User: The target is a MafI family immunity protein from an unclassified Pseudomonas.

Target sequence: MHHRNKDLRADFIEVLDEVSTLMSMAYEQLGPVPEDHALAQAGLENGREAVLDYVDHNEASLAFEHLLYMIDEPPLVISKKCRVVLARIATTLEMPFNE

Starting nanobody, numbered sequentially along the chain: QVQLVESGGGPVEAGGSLRLSCAASGRTSIILAMAWFRQAPGKEREFLSVLRGVRGTVSIADSVKGRFTMSRDPAKITVYLQMNGLKPEDTAVYYCAAARRPRGRYYIEPEDFDDWGQGTQVTVSS

Computed backbone of the complex, before any changes:
């Protein structure tokens, strides 16, 4: 499983690179964040750190759930390439993903 | 996994002020929110305030709004509760809590928090 863990982490990083860029852009565009706005939710702006911490602690299922949360809540519009990598992560983890 | 240590409690005269601190350690990268609760003898835990996200969005319970404020040290995972105009009914054990999983937009129920400190006693004399 050593190669699978390295490949899995790389897949998470590939998705996080796009997601983090889109997230940063969303916060910059909004400016001050109203208390009841979707972007006031925790774990969005700095979610990359949390996702990688989960991956690095052998909690990849939680990492995937958090990553989907980051994508769905703003929401973010991710590329087709990114969606393919997400589907690969889901398959590796035996978790549902149908987008 | 996440350890929380409260400090700053103690006796105080009515009308006085206290500043509580809560320092987080361990796997702090997965902390999504930190909150203050209190529990007076014979009562259930009462939500006081929560701080969320990197920008430090704060929500404060109506019962203490205007008297209590919550803040964070931007350099460390440490949150503070500034309590002004203290009254005897503020006498309670004050708890710090941390959430590690998304719970929607608000974290106000004890069930929303995964880690708890042991509490610090605040006693307000009349």
């Amino acid at each position: 499983m050593h190669h699978r863990n390295k490949d899995l982490r790389a897949d998470f990083i590939e998705v996080l690179d796009e997601v983090s860029t889109l997230m940063s852009m969303a916060y910059e565009q909004l400016g001050p964040v109203p208390e009841d706005h979707a972007l006031a939710q925790a774990g969005l702006e700095n979610g990359r750190e949390a996702v990688l911490d989960y991956v690095d602690h052998n909690e990849a299922s939680l990492a995937f759930e958090h990553l989907l949360y980051m994508i769905d809540e703003p929401p973010l519009v991710i590329s087709k390439k990114c969606r393919v990598v997400l589907a690969r992560i889901a398959t590796t983890l035996e978790m549902p993903f149908n987008e | 996994q996440v350890q929380l240590v409260e400090s700053g409690g103690g006796p105080v005269e009515a009308g006085g002020s206290l500043r509580l601190s809560c320092a987080a350690s361990g796997r702090t990268s997965i902390i999504l929110a930190m909150a203050w609760f209190r529990q007076a003898p014979g009562k259930e835990r009462e939500f006081l305030s929560v701080l969320r996200g990197v920008r430090g969005t704060v929500s404060i319970a109506d019962s203490v709004k205007g008297r209590f404020t919550m803040s964070r040290d931007p350099a460390k995972i440490t949150v503070y509760l500034q309590m002004n105009g203290l009254k005897p009914e503020d006498t309670a054990v004050y708890y710090c809590a941390a959430a590690r999983r998304p719970r929607g937009r608000y974290y106000i129920e004890p069930e929303d928090f995964d880690d708890w400190g042991q509490g610090t006693q605040v006693t307000v004399s009349s």

Reply: All structures and outcomes here are computed predictions, with no binding measurements behind them.

User: What does Y106T do in the binder's CDR3?

Reply: It leaves the ranking about the same. Y106 only grazes the target's D36, and threonine makes no lasting contact, so the ring seems to contribute little. The starting design stays.

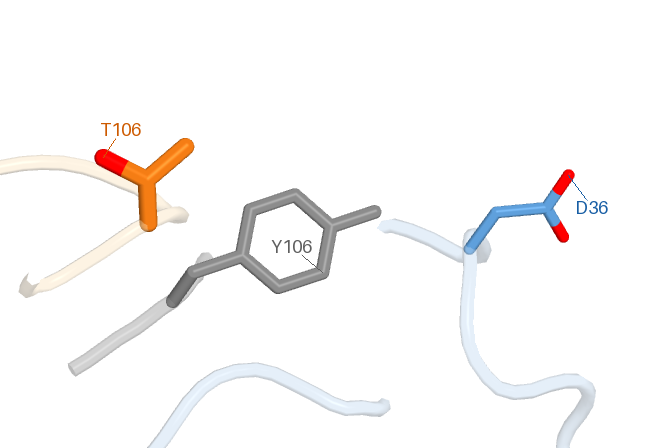
Y106T beside target D36, with the old side chain in gray, the new one in orange and the target in blue. The close-ups each come from a single predicted structure, whose polar contacts are dashed; only those that persist from model to model count as bonds in the text.

User: What about G53K+R55F+R105L?

Reply: That design ranks far lower and is dropped. In the binder's CDR2, R55 lies against target Y27 and V33 and forms a salt bridge with E45, while G53 brushes target A42. In CDR3, R105 hydrogen-bonds to the backbone of target D36. Hydrophobic replacements cannot supply those polar interactions, but the mutant has no reliable pose, and no single mutation can be blamed.

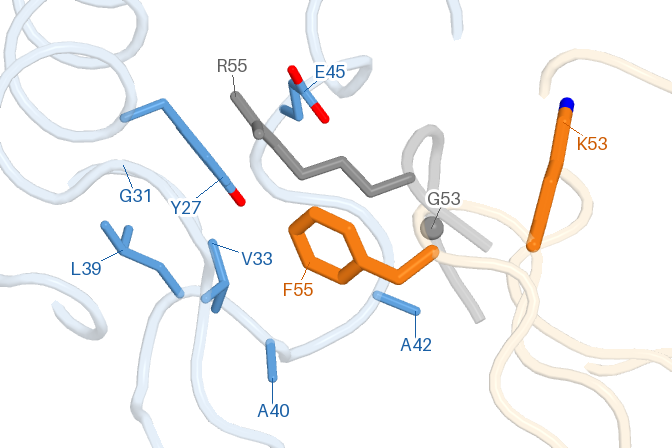
R55F and G53K, with target residues including Y27, V33, A42 and E45.

User: And R27H, in CDR1?

Reply: The predicted effect is strongly negative, so R27 stays. This arginine forms salt bridges with target D53 and E59 and rests against H57. With histidine, the binder cannot be placed with confidence. Being shorter and mostly uncharged, histidine is probably unable to span the acidic pair.

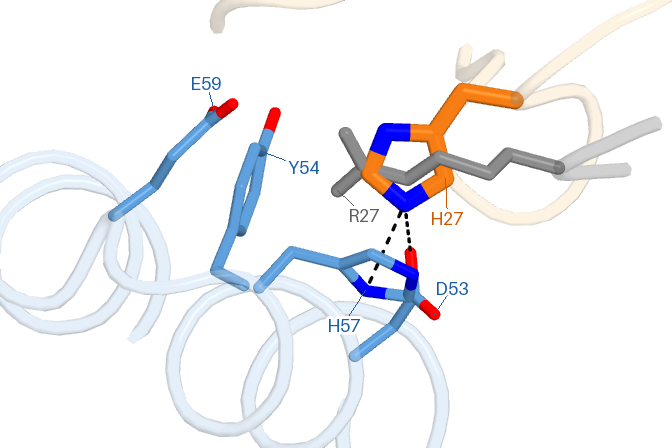
R27H with target D53, Y54, H57 and E59.

User: How does I30L+G53Q+R105K fare?

Reply: It ranks lower and is not kept. The binder's I30 sits against A50, D53 and Y54 on a target helix. Leucine branches differently, glutamine adds bulk at binder position 53, and lysine keeps the charge at 105 with a smaller tip. The new pose is too uncertain to show which change matters.

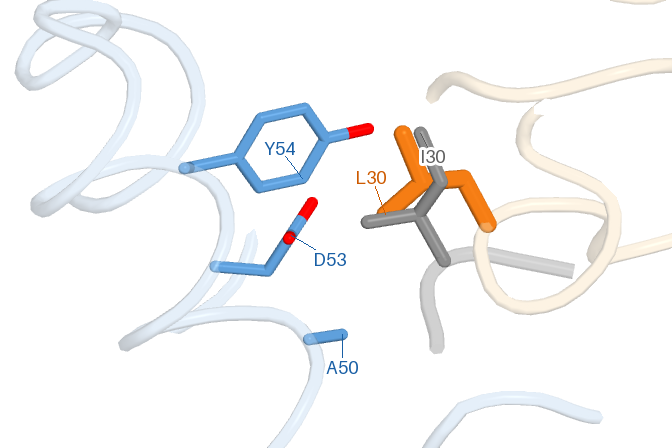
I30L with target A50, D53 and Y54.

User: What happens with G104T in CDR3?

Reply: It is predicted to be tolerated, without a gain, so the starting design remains. G104 skims target Q41, whereas threonine finds no stable partner. Elsewhere, binder T57 gains contact with target E35, and binder R55 loses its packing against E45.

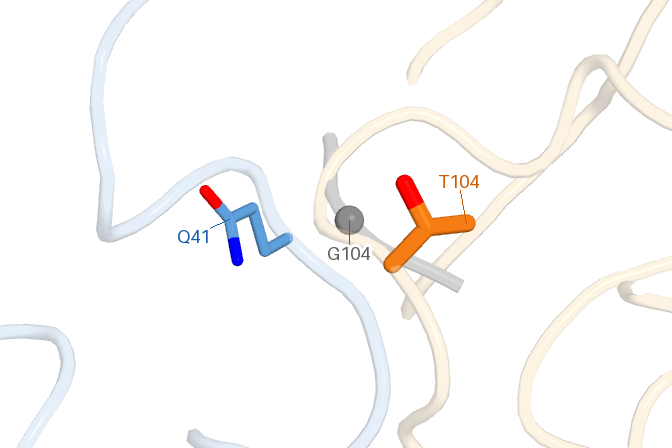
G104T beside target Q41.

User: And V54K, in CDR2?

Reply: This ranks higher and becomes the best design so far. V54 lies against the target's loop residues E45 and N46. K54 still touches E45 and hydrogen-bonds to it through its own backbone. Nearby, binder L32 gains a backbone hydrogen bond to target N46, and binder R52 and R27 settle against A42 and D53, respectively. Hydrogen bonds from binder S29 to target D53 and from binder R100 to target Y54 are lost. A positive side chain plausibly suits this acidic neighborhood, although lysine forms no salt bridge of its own.

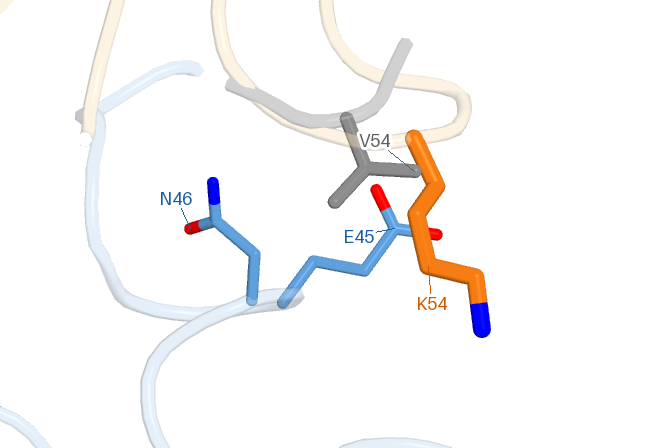
V54K with target E45 and N46.

User: With K54 in place, what does L32S+P102M+R105H do?

Reply: Its predicted effect is negative, and it is set aside. In CDR1, L32 contacts target A42, G43 and H66. Serine keeps A42 and bonds to the G43 backbone, but loses H66 and the bond to N46. At binder position 102, methionine trades proline's packing against target H66 and Y69 for a bond between its backbone and that of A42. Binder H105 loses arginine's contacts with target D36, H37 and Q41. The binder's R101 and R103 take over contact with the two aromatic rings, apparently without making up for the combined losses.

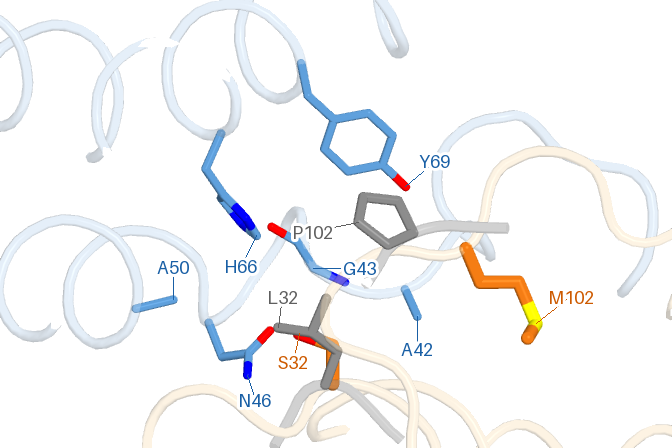
L32S and P102M, with target residues including A42, G43, H66 and Y69.

User: What about S29G, in CDR1?

Reply: It is predicted to be highly damaging, so serine stays. S29 rests against target D53, and glycine gives up that contact. Its binder neighbors lose packing too, R27 against target D53, I30 against A50 and L32 against A42, though binder R100 regains its bond to Y54. Glycine's flexibility may loosen the whole of CDR1.

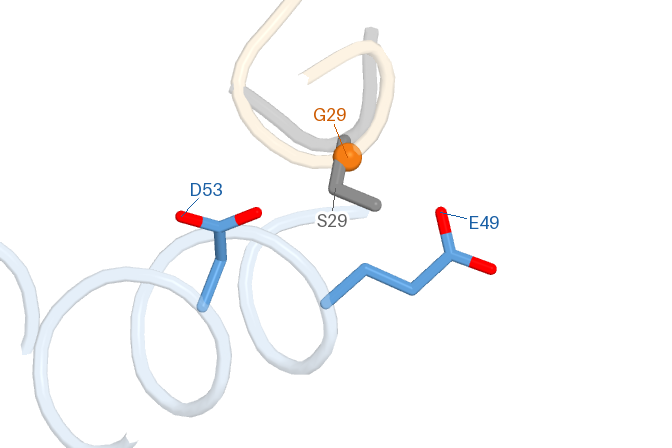
S29G with target E49 and D53.

User: How does L32F+R101L+R105K compare?

Reply: It ranks far below the best design so far and is discarded. Beforehand, binder L32 fits against target A42, G43 and H66, binder R101 hardly reaches L62, and binder R105 lies along D36, H37 and Q41. Phenylalanine might crowd leucine's site, but with three mutations and no trustworthy pose, that is a guess.

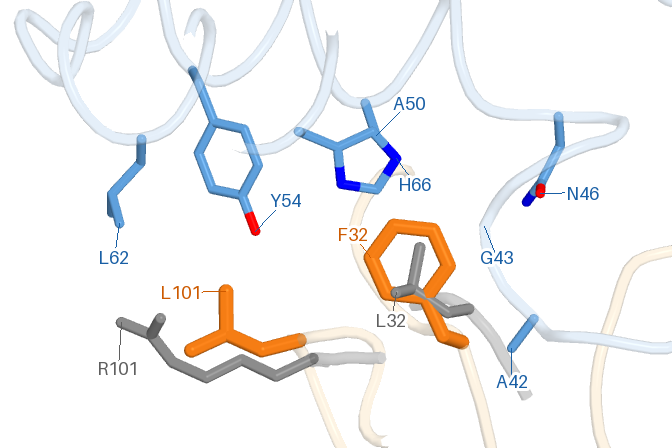
L32F and R101L, with target residues including A42, G43, L62 and H66.

User: And T57G+S59R+R105K?

Reply: The combination is predicted to be advantageous, and joins V54K in the best design so far. In CDR2, G57 gives up threonine's contact with target A40, and R59 only brushes target E35, to which serine had a hydrogen bond. Binder K105 keeps target D36 and Q41, loses H37 and gains a hydrogen bond to the D36 backbone. That bond may help, as may extra positive charge near this acidic loop, but the step does not separate the contributions.

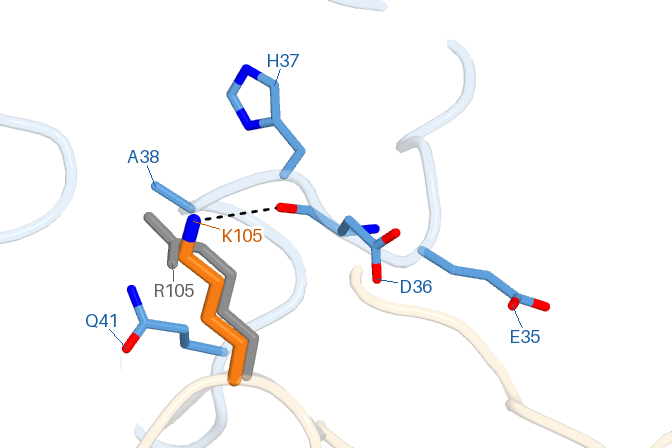
R105K with target E35, D36, H37, A38 and Q41.

User: What does S29R+A33S+Y106R do to that design?

Reply: The ranking hardly moves, and the mutations are not carried forward. Binder R29 leans on target D53 as serine does, without a salt bridge. Binder S33, like alanine, just reaches target A42, and R106 has no persistent partner. Taken with S29G, this suggests that position 29 needs a side chain but accepts very different sizes.

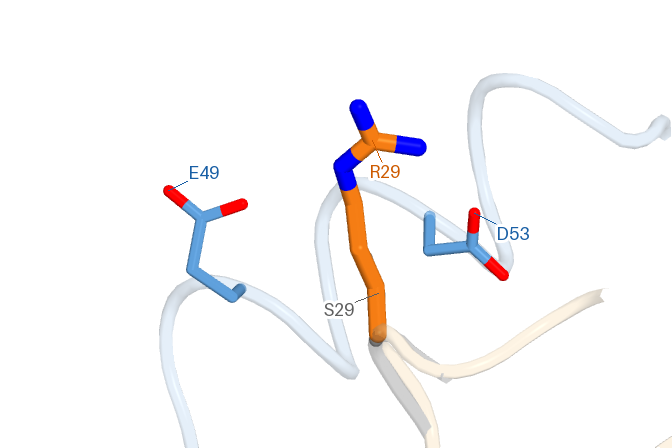
S29R with target E49 and D53.

User: What about G104Q?

Reply: The predicted effect is strongly negative, so glycine stays. Glutamine loses only a glancing contact with target Q41, which does not explain the drop. Threonine is tolerated here in the starting design, so a strict need for glycine does not follow either.

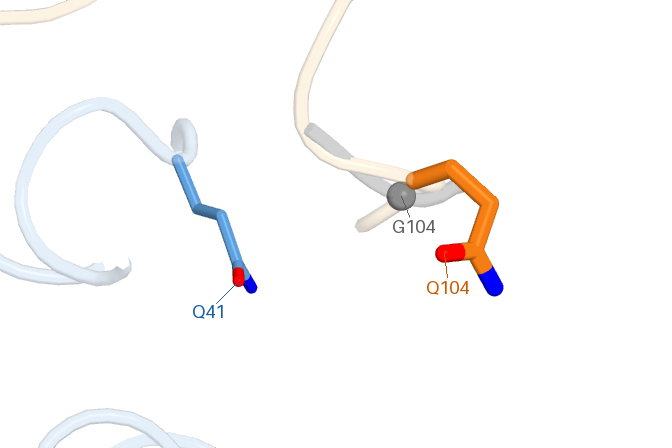
G104Q beside target Q41.

User: How does L32N+P102L+K105R turn out?

Reply: It ranks lower and is left behind. Binder N32 holds on to target G43 but loses leucine's contacts with A42, H66 and N46. Binder L102 covers target H66 and Y69 as proline does. Binder R105 loses lysine's bond to target D36 and only skims Q41 and E73. The contacts point toward positions 32 and 105, without distinguishing them.

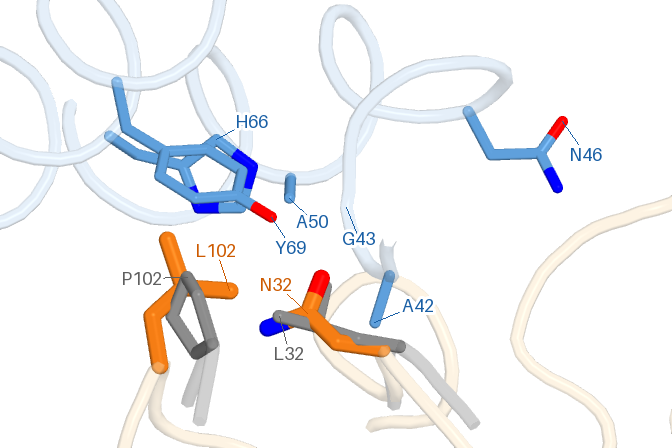
L32N and P102L, with target residues including A42, G43, H66 and Y69.

User: And L32H+G53N+R59Y?

Reply: This set is predicted to be very damaging and is not adopted. Binder H32 keeps leucine's target partners A42, G43 and H66, and hydrogen-bonds to N46. Binder N53, like glycine, makes only faint contacts, and Y59 lies more closely against target E35 than arginine does. These contacts do not account for the result, though burying a polar ring in leucine's place could carry a cost.

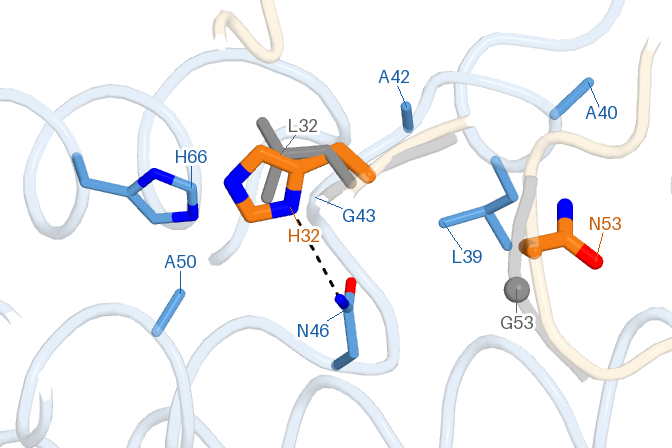
L32H and G53N, with target residues including L39, A42, N46 and H66.

User: What comes of I30T+L32F+K54V?

Reply: It ranks far lower, so the best design so far stands. No dependable pose emerges. Threonine puts a smaller, more polar group where binder I30 meets target A50, D53 and Y54, and phenylalanine adds bulk beside target H66. K54V also undoes an earlier gain, so all three could contribute.

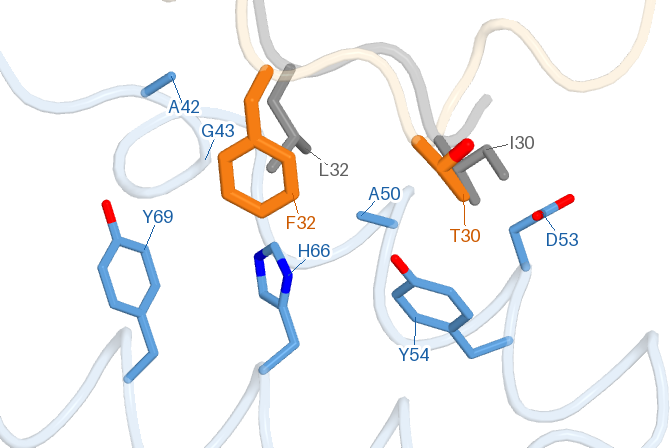
L32F and I30T, with target residues including A50, D53, Y54 and H66.

User: What does R27S do?

Reply: It has a large negative predicted effect and is rejected. Serine has neither the reach nor the charge for arginine's salt bridges to target D53 and E59, and the binder's placement becomes uncertain. Since histidine fares similarly, that charge pairing is probably an anchor.

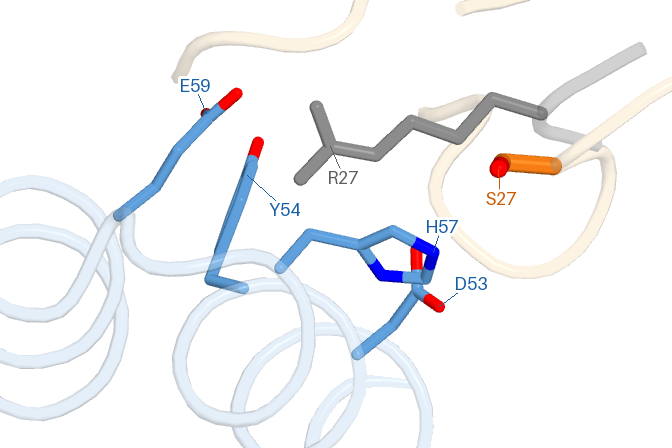
R27S with target D53, Y54, H57 and E59.

User: How about G53A+P102T+Y107F?

Reply: The design ranks lower and is not retained. Binder A53 touches the target only lightly, as glycine does, and F107 preserves tyrosine's contact with target A42. Binder T102 keeps target Y69 but loses H66. Binder L32 also slips off A42, and K105 loses its bond to the target's D36 backbone. These small losses may add up.

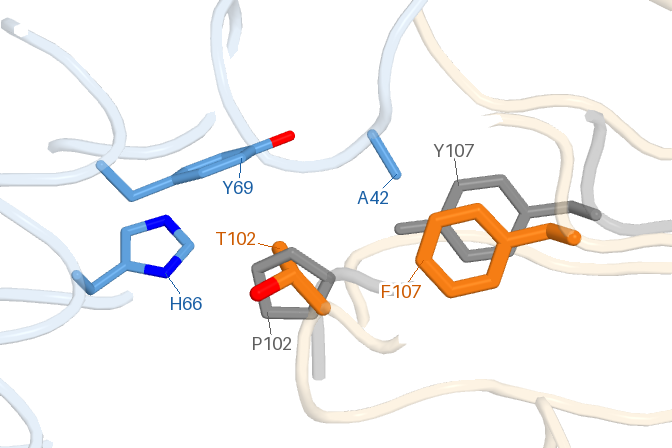
P102T and Y107F with target A42, H66 and Y69.

User: And P102L alone?

Reply: It is predicted to be tolerated but brings no advantage, so proline stays. Leucine lies against target H66 and Y69 too, suggesting that either nonpolar side chain suits those rings. Binder R52 gains target A40, while L32 loses A42 and G43. The drop with L32N+P102L+K105R therefore probably involves its other mutations.

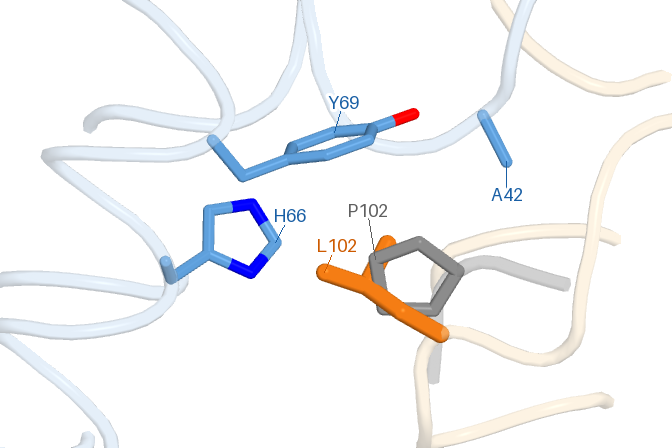
P102L with target A42, H66 and Y69.

User: What about L32F+K54V+R59S?

Reply: It ranks far lower and is dropped. Binder F32 keeps target G43 and H66 and reaches A50, but loses A42 and the bond to N46. Binder V54 retains the backbone bond to target E45, so that bond does not require lysine, yet neighboring R55 loses its salt bridge to E45. Binder S59, like arginine, only grazes target E35. A poorer fit along the target loop from A42 to N46 is a plausible cause.

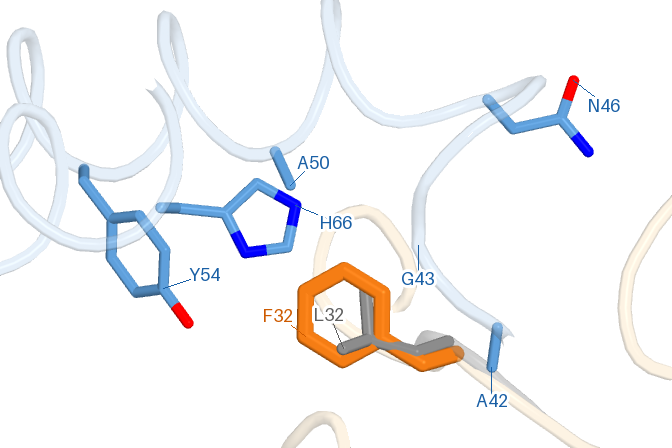
L32F with target A42, G43, N46, A50, Y54 and H66.

User: Which design is best overall, and what does this target want from a binder?

Reply: The best carries V54K+T57G+S59R+R105K. It ranks far higher than the start, with moderate confidence in its predicted interface.

Final sequence: QVQLVESGGGPVEAGGSLRLSCAASGRTSIILAMAWFRQAPGKEREFLSVLRGKRGGVRIADSVKGRFTMSRDPAKITVYLQMNGLKPEDTAVYYCAAARRPRGKYYIEPEDFDDWGQGTQVTVSS

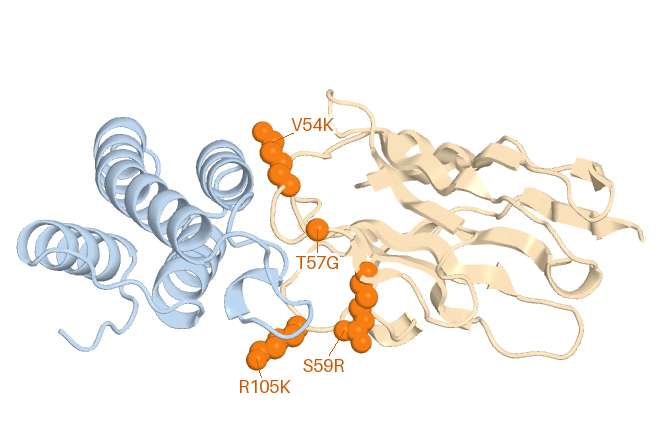
The whole final complex, with the target in pale blue, the binder in pale orange and the side chains changed by V54K+T57G+S59R+R105K as orange spheres.

In the binder's CDR1, the predictions favor arginine at 27 to pair with target D53 and E59, and a side chain at 29, whether serine or arginine. They also favor aliphatic I30 and L32 against target A50, Y54 and H66, though those positions change only in combinations.

Along the target's acidic loop, they favor positive binder residues: K54 and R55 at E45, and K105 at D36. Of these, only K54 is supported by a single mutation, while K105 comes together with G57 and R59. Proline or leucine at binder position 102 suits target H66 and Y69, and binder R52 and Y107 rest against A42. Position 106 appears permissive.

The predictions argue against histidine or serine at binder position 27, glycine at 29 and glutamine at 104. Every combination that replaces L32 or enlarges G53 also ranks lower, so both are best left as they are.